Refining an antibody Fv against a phage protein

The starting design was an antibody Fv that sat against a phage protein, its heavy chain (HC) covering a helix and nearby loops and its light chain (LC) reaching loops alongside. All structures and binding effects described here were computed, not measured.

Target sequence: MIEIDIKADLERLTGLSAYPVALPSSVLEGIVYQRISDPKMITGLAKTSLVQARFQITFQIPNDYSKALKLEKTVLSAWEGITHGYIGSYPVQAVQRGNFIQYKEEQTENRVIWRVTRDFIMTYPEDAE

Starting design: VH: QVQLVESGGGVVRPGRSLRLSCAASGFTISDDKMNWVRQAPGKGLEWVAYIESEVLDKYYRDSVKGRFTISRDDSKNTLYLQMNSLRTEDTAVYYCAREYTEFIEGVGYVDAIDVWGLGTTVTVSS VL: DIVMTQSPLSLSVTPGEPASISCRSSQSLTRSNGKSMLDWYLQKPGHSPQLLIYLASRRFSGVPDRFSGSGSGTEYTLKISRVEAEDVGVYYCMQDYDFPYTFGQGTKLEIK

Here is the predicted structure of the unmutated complex.
Amino acid sequence: MIEIDIKADLERLTGLSAYPVALPSSVLEGIVYQRISDPKMITGLAKTSLVQARFQITFQIPNDYSKALKLEKTVLSAWEGITHGYIGSYPVQAVQRGNFIQYKEEQTENRVIWRVTRDFIMTYPEDAE
Amino acid sequence: QVQLVESGGGVVRPGRSLRLSCAASGFTISDDKMNWVRQAPGKGLEWVAYIESEVLDKYYRDSVKGRFTISRDDSKNTLYLQMNSLRTEDTAVYYCAREYTEFIEGVGYVDAIDVWGLGTTVTVSS
Amino acid sequence: DIVMTQSPLSLSVTPGEPASISCRSSQSLTRSNGKSMLDWYLQKPGHSPQLLIYLASRRFSGVPDRFSGSGSGTEYTLKISRVEAEDVGVYYCMQDYDFPYTFGQGTKLEIK
Repeated sequence: MIEIDIKADLERLTGLSAYPVALPSSVLEGIVYQRISDPKMITGLAKTSLVQARFQITFQIPNDYSKALKLEKTVLSAWEGITHGYIGSYPVQAVQRGNFIQYKEEQTENRVIWRVTRDFIMTYPEDAE
Repeated sequence: QVQLVESGGGVVRPGRSLRLSCAASGFTISDDKMNWVRQAPGKGLEWVAYIESEVLDKYYRDSVKGRFTISRDDSKNTLYLQMNSLRTEDTAVYYCAREYTEFIEGVGYVDAIDVWGLGTTVTVSS
Repeated sequence: DIVMTQSPLSLSVTPGEPASISCRSSQSLTRSNGKSMLDWYLQKPGHSPQLLIYLASRRFSGVPDRFSGSGSGTEYTLKISRVEAEDVGVYYCMQDYDFPYTFGQGTKLEIK
């Protein structure tokens, strides 16, 4: 599962814990990863297991917008432009940047939760050859 | 030669205003979070205010909310604290302090208040 | 607000002997990734504070290895393995887990 390698690489690059789909309710600071879509690539004559998946990566950081931006930039710089490389140990053909969205949640007078979200478009063999 | 030097302290009557300045050298404050911390005579350290480096958020201790305003002028590499409606309990040495974000291999991103200014004295008395 | 409680508030130590200062918080300072948001500062007489330890246990650059920090959750300790004359001053713990940032009351270390 590429999600195992996505989790590990996010944690290695940032030093934050990464979780699928949503943070646990007790966790204020962390990373969320989620596969949004993974259509198979149509390659004409060749039979491949390639999918072009969209992964949504959210950096949730209390009170520190600049830290959320730095974390996103760190992952973006490491992943965007990968061509015939790896996410962790998982082989990927390409990684491209996608959409960028930000949210501010005011929880209390002294606590704001920043969520900075970057989509990545990853092309990889679904059943890894 | 990272250094912070505060100025603008003085003796004022209650209800008056002062503006503290903190000049930075050896680094660019636009990259860092900045804090004001104060110390009343014979007392411990007390955090006062924080400003985020992307100009979005400011946080204050409750006792100064509505009276004090932290700000920064990145073109002058200077931090400010506007202090209005001063009270005798605001009497203290005021320090500016840099909160630096650092990546540490094996740990990740960390924040620490690593550089303190020399302090400037504010005395509020009738 | 997170209340930080130091003990002892005053400490008199013979040069070369160890010293230990404790800091207790009113709630856990440890985030889900295991990082404890607790720092230690020394304020020498007539000087501004200086950082000694961050993340509960990591020494800041240039701090002698006789200083060590430990702890997690609500209990933290600063140890000085062999106290020297230059270690005189007031030691503060501080949490940067949540706003407002808060300090302990301070521990004054003196040489006998």

Numbering runs sequentially along each chain, and residues without an HC or LC label belong to the target. Salt bridges joined HC K33 to D64, HC D57 to K104, HC K65 to E109, HC D111 to K67 and LC D98 to R111. HC E52 and HC S53 hydrogen-bonded to S66, while HC Y59 and LC F99 lay against N63 and N110.

Round 1 combined HC Y109T and LC D98F. The tyrosine, in CDR-H3, had rested on L71 and hydrogen-bonded to T74, and the aspartate, in CDR-L3, had paired with R111. The predicted outcome for engagement of the target was a loss, so the starting design stayed. The variant could not be placed reliably. Shrinking the tyrosine, removing the charge pair, or both may have been responsible.

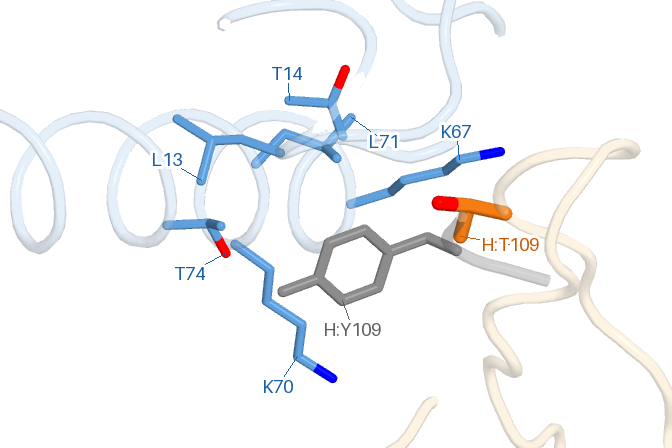
HC Y109T near L13, T14, K67, K70, L71 and T74, with the old side chain gray, the new one orange and target residues blue. Each close-up shows one of several predicted models, with close polar atoms joined by dashes; the text counts only contacts that most of the models share.

Round 2 tried HC E54I in CDR-H2, where the glutamate had leaned on Y65 and S66. The prediction was that binding would be improved, and this became the best design so far. Isoleucine touched the same residues, although HC K65 lost a hydrogen bond to N110. A nonpolar side chain probably suited the surface by Y65 better than a charge with no partner.

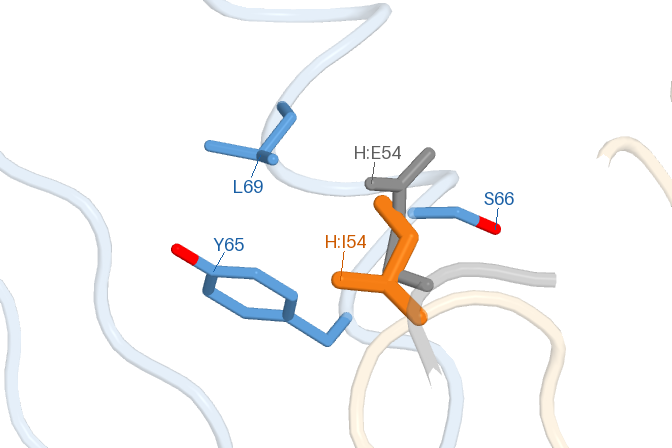
HC E54I beside Y65, S66 and L69.

Round 3 made HC V107N in CDR-H3, where the valine had only grazed T14 and G15. Assessed against the target, the variant showed essentially no change in predicted affinity and was not kept. Asparagine brushed the same residues, suggesting that polarity mattered little at this fringe.

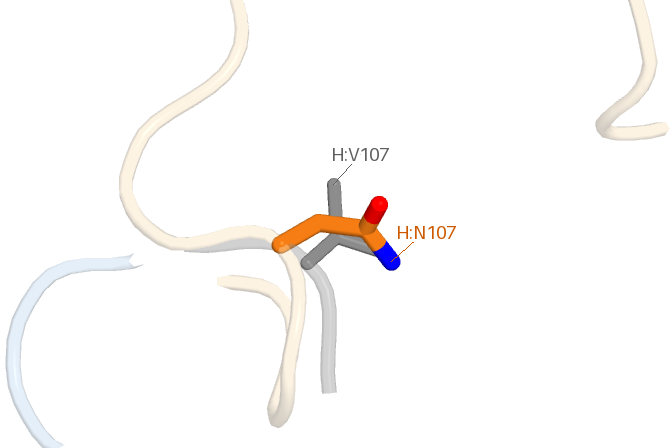
HC V107N, with no target residue close enough to draw.

Round 4 paired LC N33E in CDR-L1 with LC R58N in CDR-L2. The asparagine had by then only skimmed G15, L16 and S17, and the arginine had no lasting contact. Together the mutations raised predicted affinity, and both were carried forward. The glutamate just reached S17 and Y19, and LC N58 stayed clear. Elsewhere, backbone hydrogen bonds formed from HC Y109 to T14 and from LC R31 to L28, and HC D111 settled against K67, while HC Y59 lost its bond to N63 and LC S32 left V27. The benefit may therefore have come indirectly, from reseating the loops.

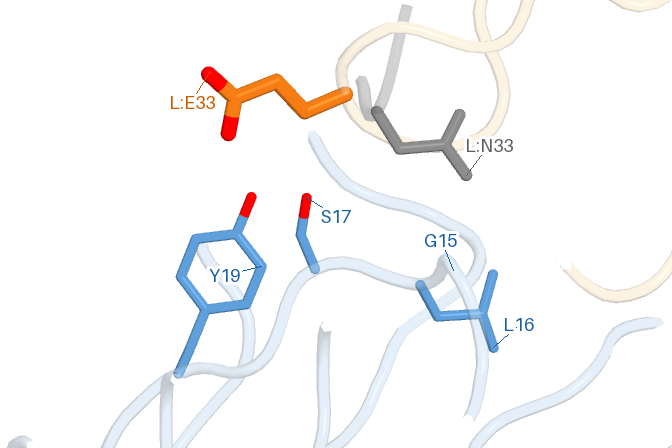
LC N33E near G15, L16, S17 and Y19.

Round 5 introduced HC K33Y, HC Y59Q, LC R31H and LC S32H. The lysine had paired with D64, the tyrosine had touched N110, and the serine had touched E29. The arginine had lain along L28, E29 and P62, with backbone hydrogen bonds and a salt bridge to E29. The computed outcome was a large loss, and the set was dropped. No dependable binding geometry emerged, but removing positive partners from D64 and E29 was a plausible cause.

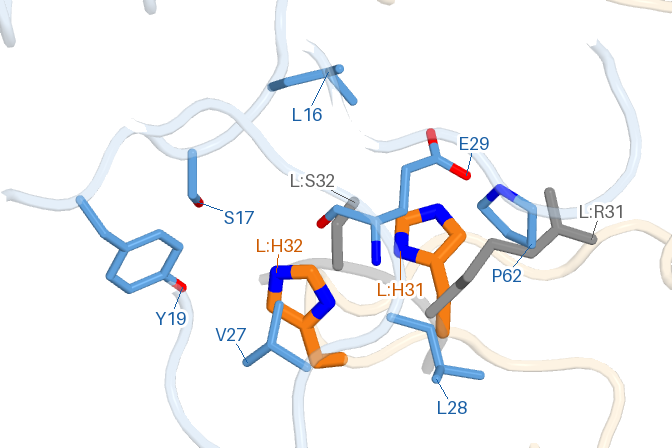
LC R31H and LC S32H near V27, L28, E29 and P62.

Round 6 tested LC T30V in CDR-L1, where the threonine had made no consistent contact. With this mutation, binding was expected to improve, and it joined the best design so far. Valine only brushed S26, while HC T101 gained a hydrogen bond to D64. These contacts did not clearly explain the gain.

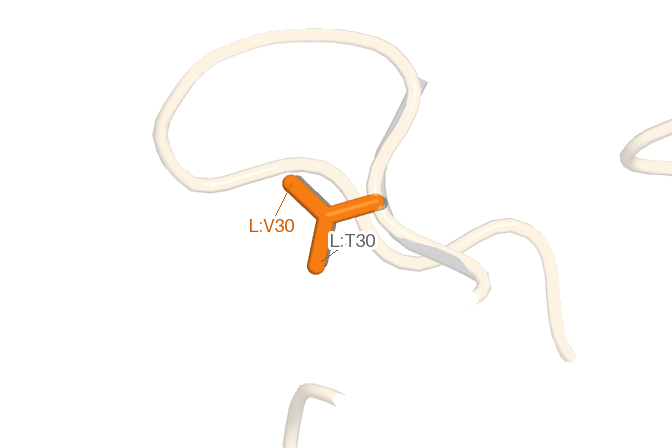
LC T30V, with no target residue near enough to show.

Round 7 brought together HC A112R, LC S32T, LC F60D and LC D98Q. The serine had rested on E29 and the aspartate had paired with R111, while the other two had no regular contact. This variant showed a gain in modelled affinity, and all four were kept. Threonine pressed against L16 and hydrogen-bonded to the backbone of S17 and E29, glutamine held R111 through a hydrogen bond, and the other two remained disengaged. LC E33 also bonded to S17 and HC Y59 regained N63, though HC T101 lost its bond to D64 and HC F103 left T14. Threonine's methyl and hydroxyl plausibly suited these target loops, but no single mutation could be credited.

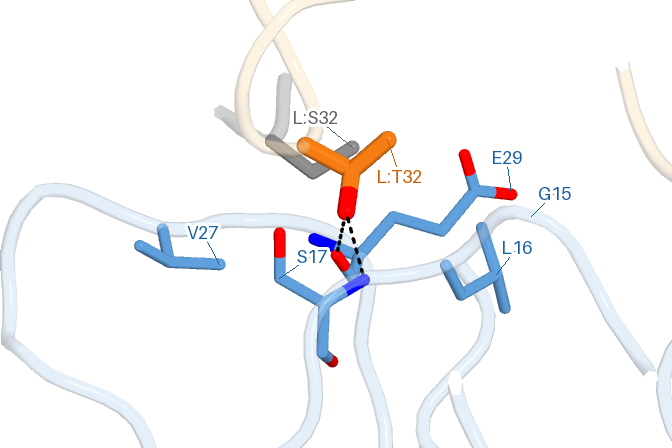
LC S32T among G15, L16, S17, V27 and E29.

Round 8 made HC D111H in CDR-H3. The aspartate had formed a salt bridge with K67 while lying near the acidic E29 and D64. The mutation sharply lowered predicted affinity and was discarded. Histidine scarcely reached D64 and K67, and HC T101 also slipped off K67. The salt bridge apparently outweighed any repulsion from the nearby acids.

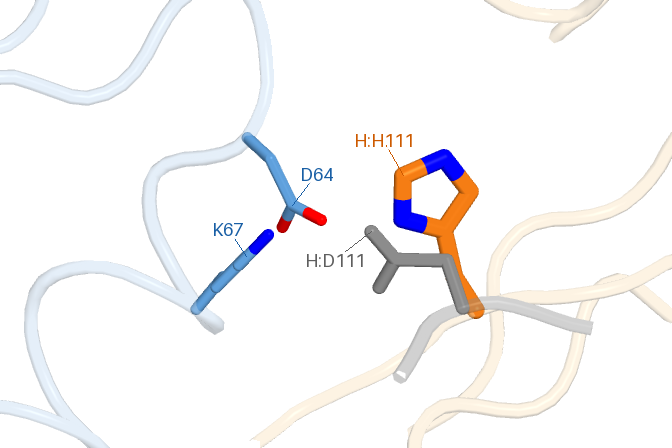
HC D111H beside D64 and K67.

Round 9 combined HC I54E, HC L56G, LC E33N and LC Q98D. The isoleucine had covered Y65 and S66, the leucine had no stable contact, the glutamate's backbone had bonded to S17, and the glutamine had bonded to R111. The predicted outcome was a large loss, leaving the best design so far unchanged. The variant's placement was uncertain. Three mutations undid changes from favorable rounds, and glycine may have loosened CDR-H2, but their effects could not be separated.

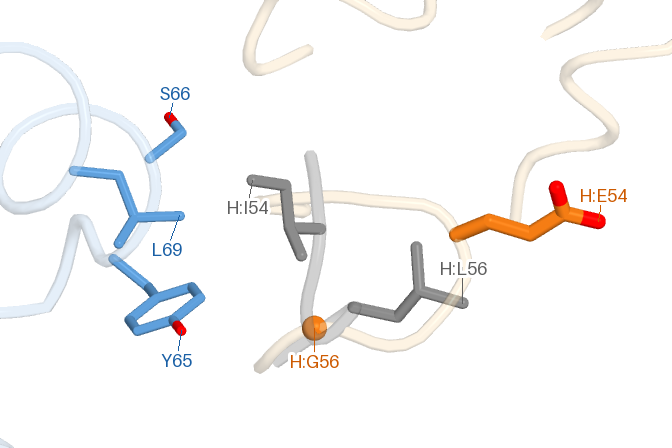
HC I54E and HC L56G, laid onto the earlier design's pose, near Y65, S66 and L69.

Round 10 tried HC S53D and HC D57S in CDR-H2, where the serine had hydrogen-bonded to S66 and the aspartate had paired with K104. Binding was predicted to be severely compromised, and neither was kept. The new aspartate still bonded to S66 but sat near D64, and the new serine lost hold of the target. Charge repulsion, the missing salt bridge, or both probably contributed.

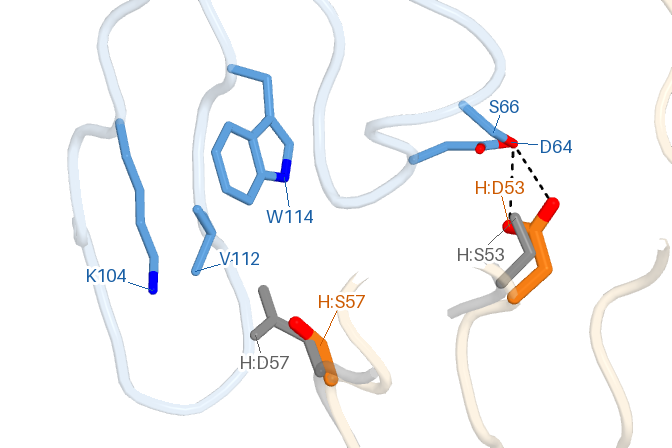
HC S53D and HC D57S near D64, S66, K104, V112 and W114.

Round 11 tested LC R31Y in CDR-L1, replacing the arginine that lay along L28, E29 and P62 and paired with E29. The variant showed a large loss in computed affinity and was set aside. Tyrosine touched the same residues, but the salt bridge and the backbone hydrogen bonds to L28 and E29 vanished, and LC T32 lost its contacts with L16 and S17. Bulk alone seemed unable to hold this loop in place.

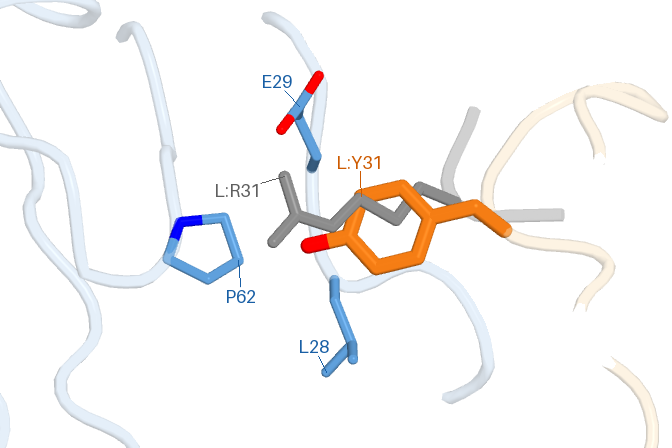
LC R31Y against L28, E29 and P62.

Round 12 made HC V55I in CDR-H2, where the valine had nestled against Y65 and W114. This left predicted affinity about unchanged, so valine stayed. Isoleucine met the same aromatic pair, which apparently tolerated the extra carbon without rewarding it.

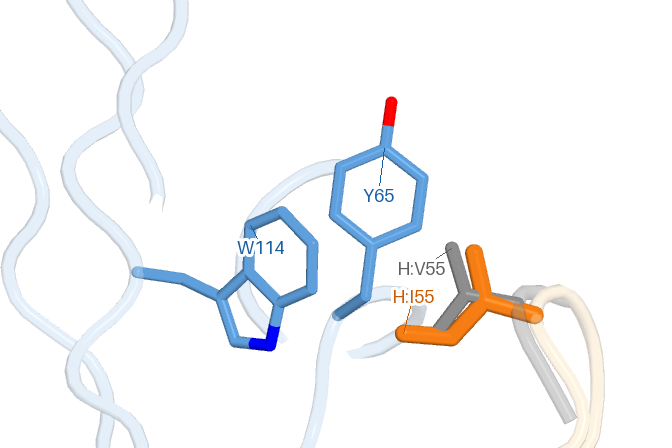
HC V55I beside Y65 and W114.

Round 13 tried HC K33L in CDR-H1, where the lysine had lain against D64 and formed a salt bridge with it. The modelled outcome was a loss, and lysine was retained. Leucine still touched D64 and HC T101 gained a hydrogen bond to it, but HC S53 lost its bond to S66 and HC Y109 its packing against T14. Leaving D64 without its countercharge was the likely cost.

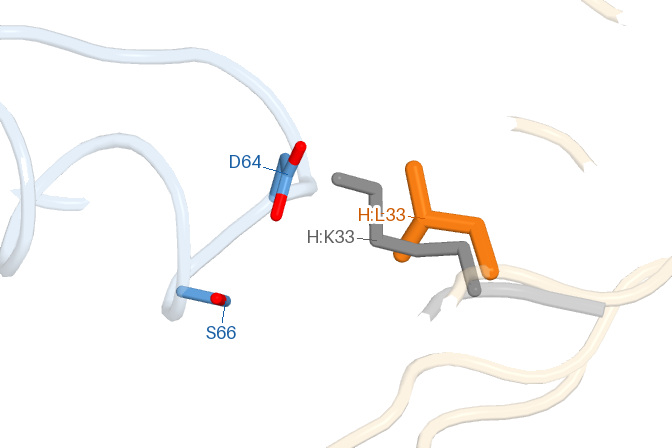
HC K33L near D64 and S66.

Round 14 combined HC T101W, HC D111Q, LC R31H and LC T32K. HC T101 had contacted K67 and K70, the aspartate and arginine had paired with K67 and E29 respectively, and LC T32 had engaged L16, S17 and E29. Binding was expected to be badly compromised, and the set was rejected. No trustworthy arrangement was found, though the result fitted the losses seen when HC D111 and LC R31 were each replaced alone.

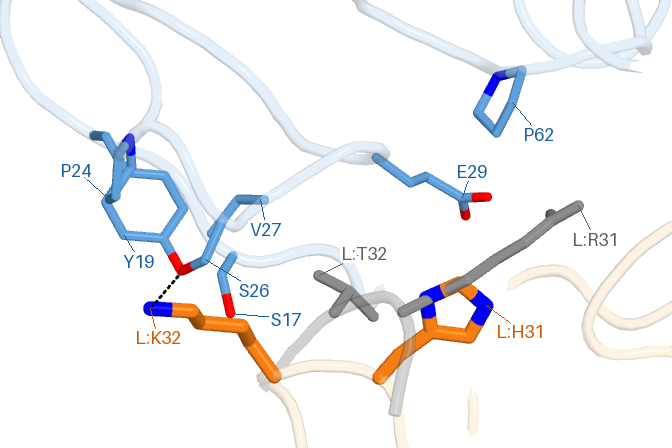
LC R31H and LC T32K near S17, Y19, V27, E29 and P62.

The best design overall came from round 7 and carried HC E54I, HC A112R, LC T30V, LC S32T, LC N33E, LC R58N, LC F60D and LC D98Q. It was predicted to bind far better than the start, with a confidently modelled interface.

Final design: VH: QVQLVESGGGVVRPGRSLRLSCAASGFTISDDKMNWVRQAPGKGLEWVAYIESIVLDKYYRDSVKGRFTISRDDSKNTLYLQMNSLRTEDTAVYYCAREYTEFIEGVGYVDRIDVWGLGTTVTVSS VL: DIVMTQSPLSLSVTPGEPASISCRSSQSLVRTEGKSMLDWYLQKPGHSPQLLIYLASNRDSGVPDRFSGSGSGTEYTLKISRVEAEDVGVYYCMQDYQFPYTFGQGTKLEIK

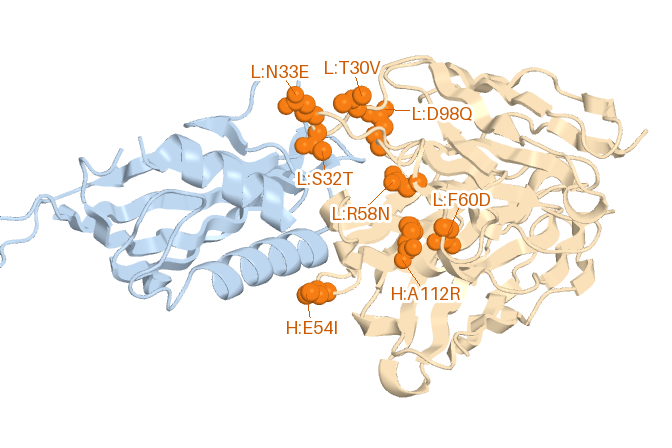
The final complex, with the target pale blue, the binder pale orange and side chains that differ from the start as orange spheres.

Against this target, the predictions favored matched charges, most clearly aspartate at HC 111 for K67, arginine at LC 31 for E29, and lysine at HC 33 for D64. They also favored branched nonpolar side chains around Y65 and W114: isoleucine at HC 54 and valine or isoleucine at HC 55. Support came only from combined mutations for tyrosine at HC 109 along the helix, serine at HC 53 by S66, aspartate at HC 57 opposite K104, threonine at LC 32 between the target's loops, and a polar partner for R111 at LC 98. The changes to avoid were trading the three key charges for neutral side chains, even ones that preserved packing, and placing an acid against Y65 or, less certainly, another beside D64.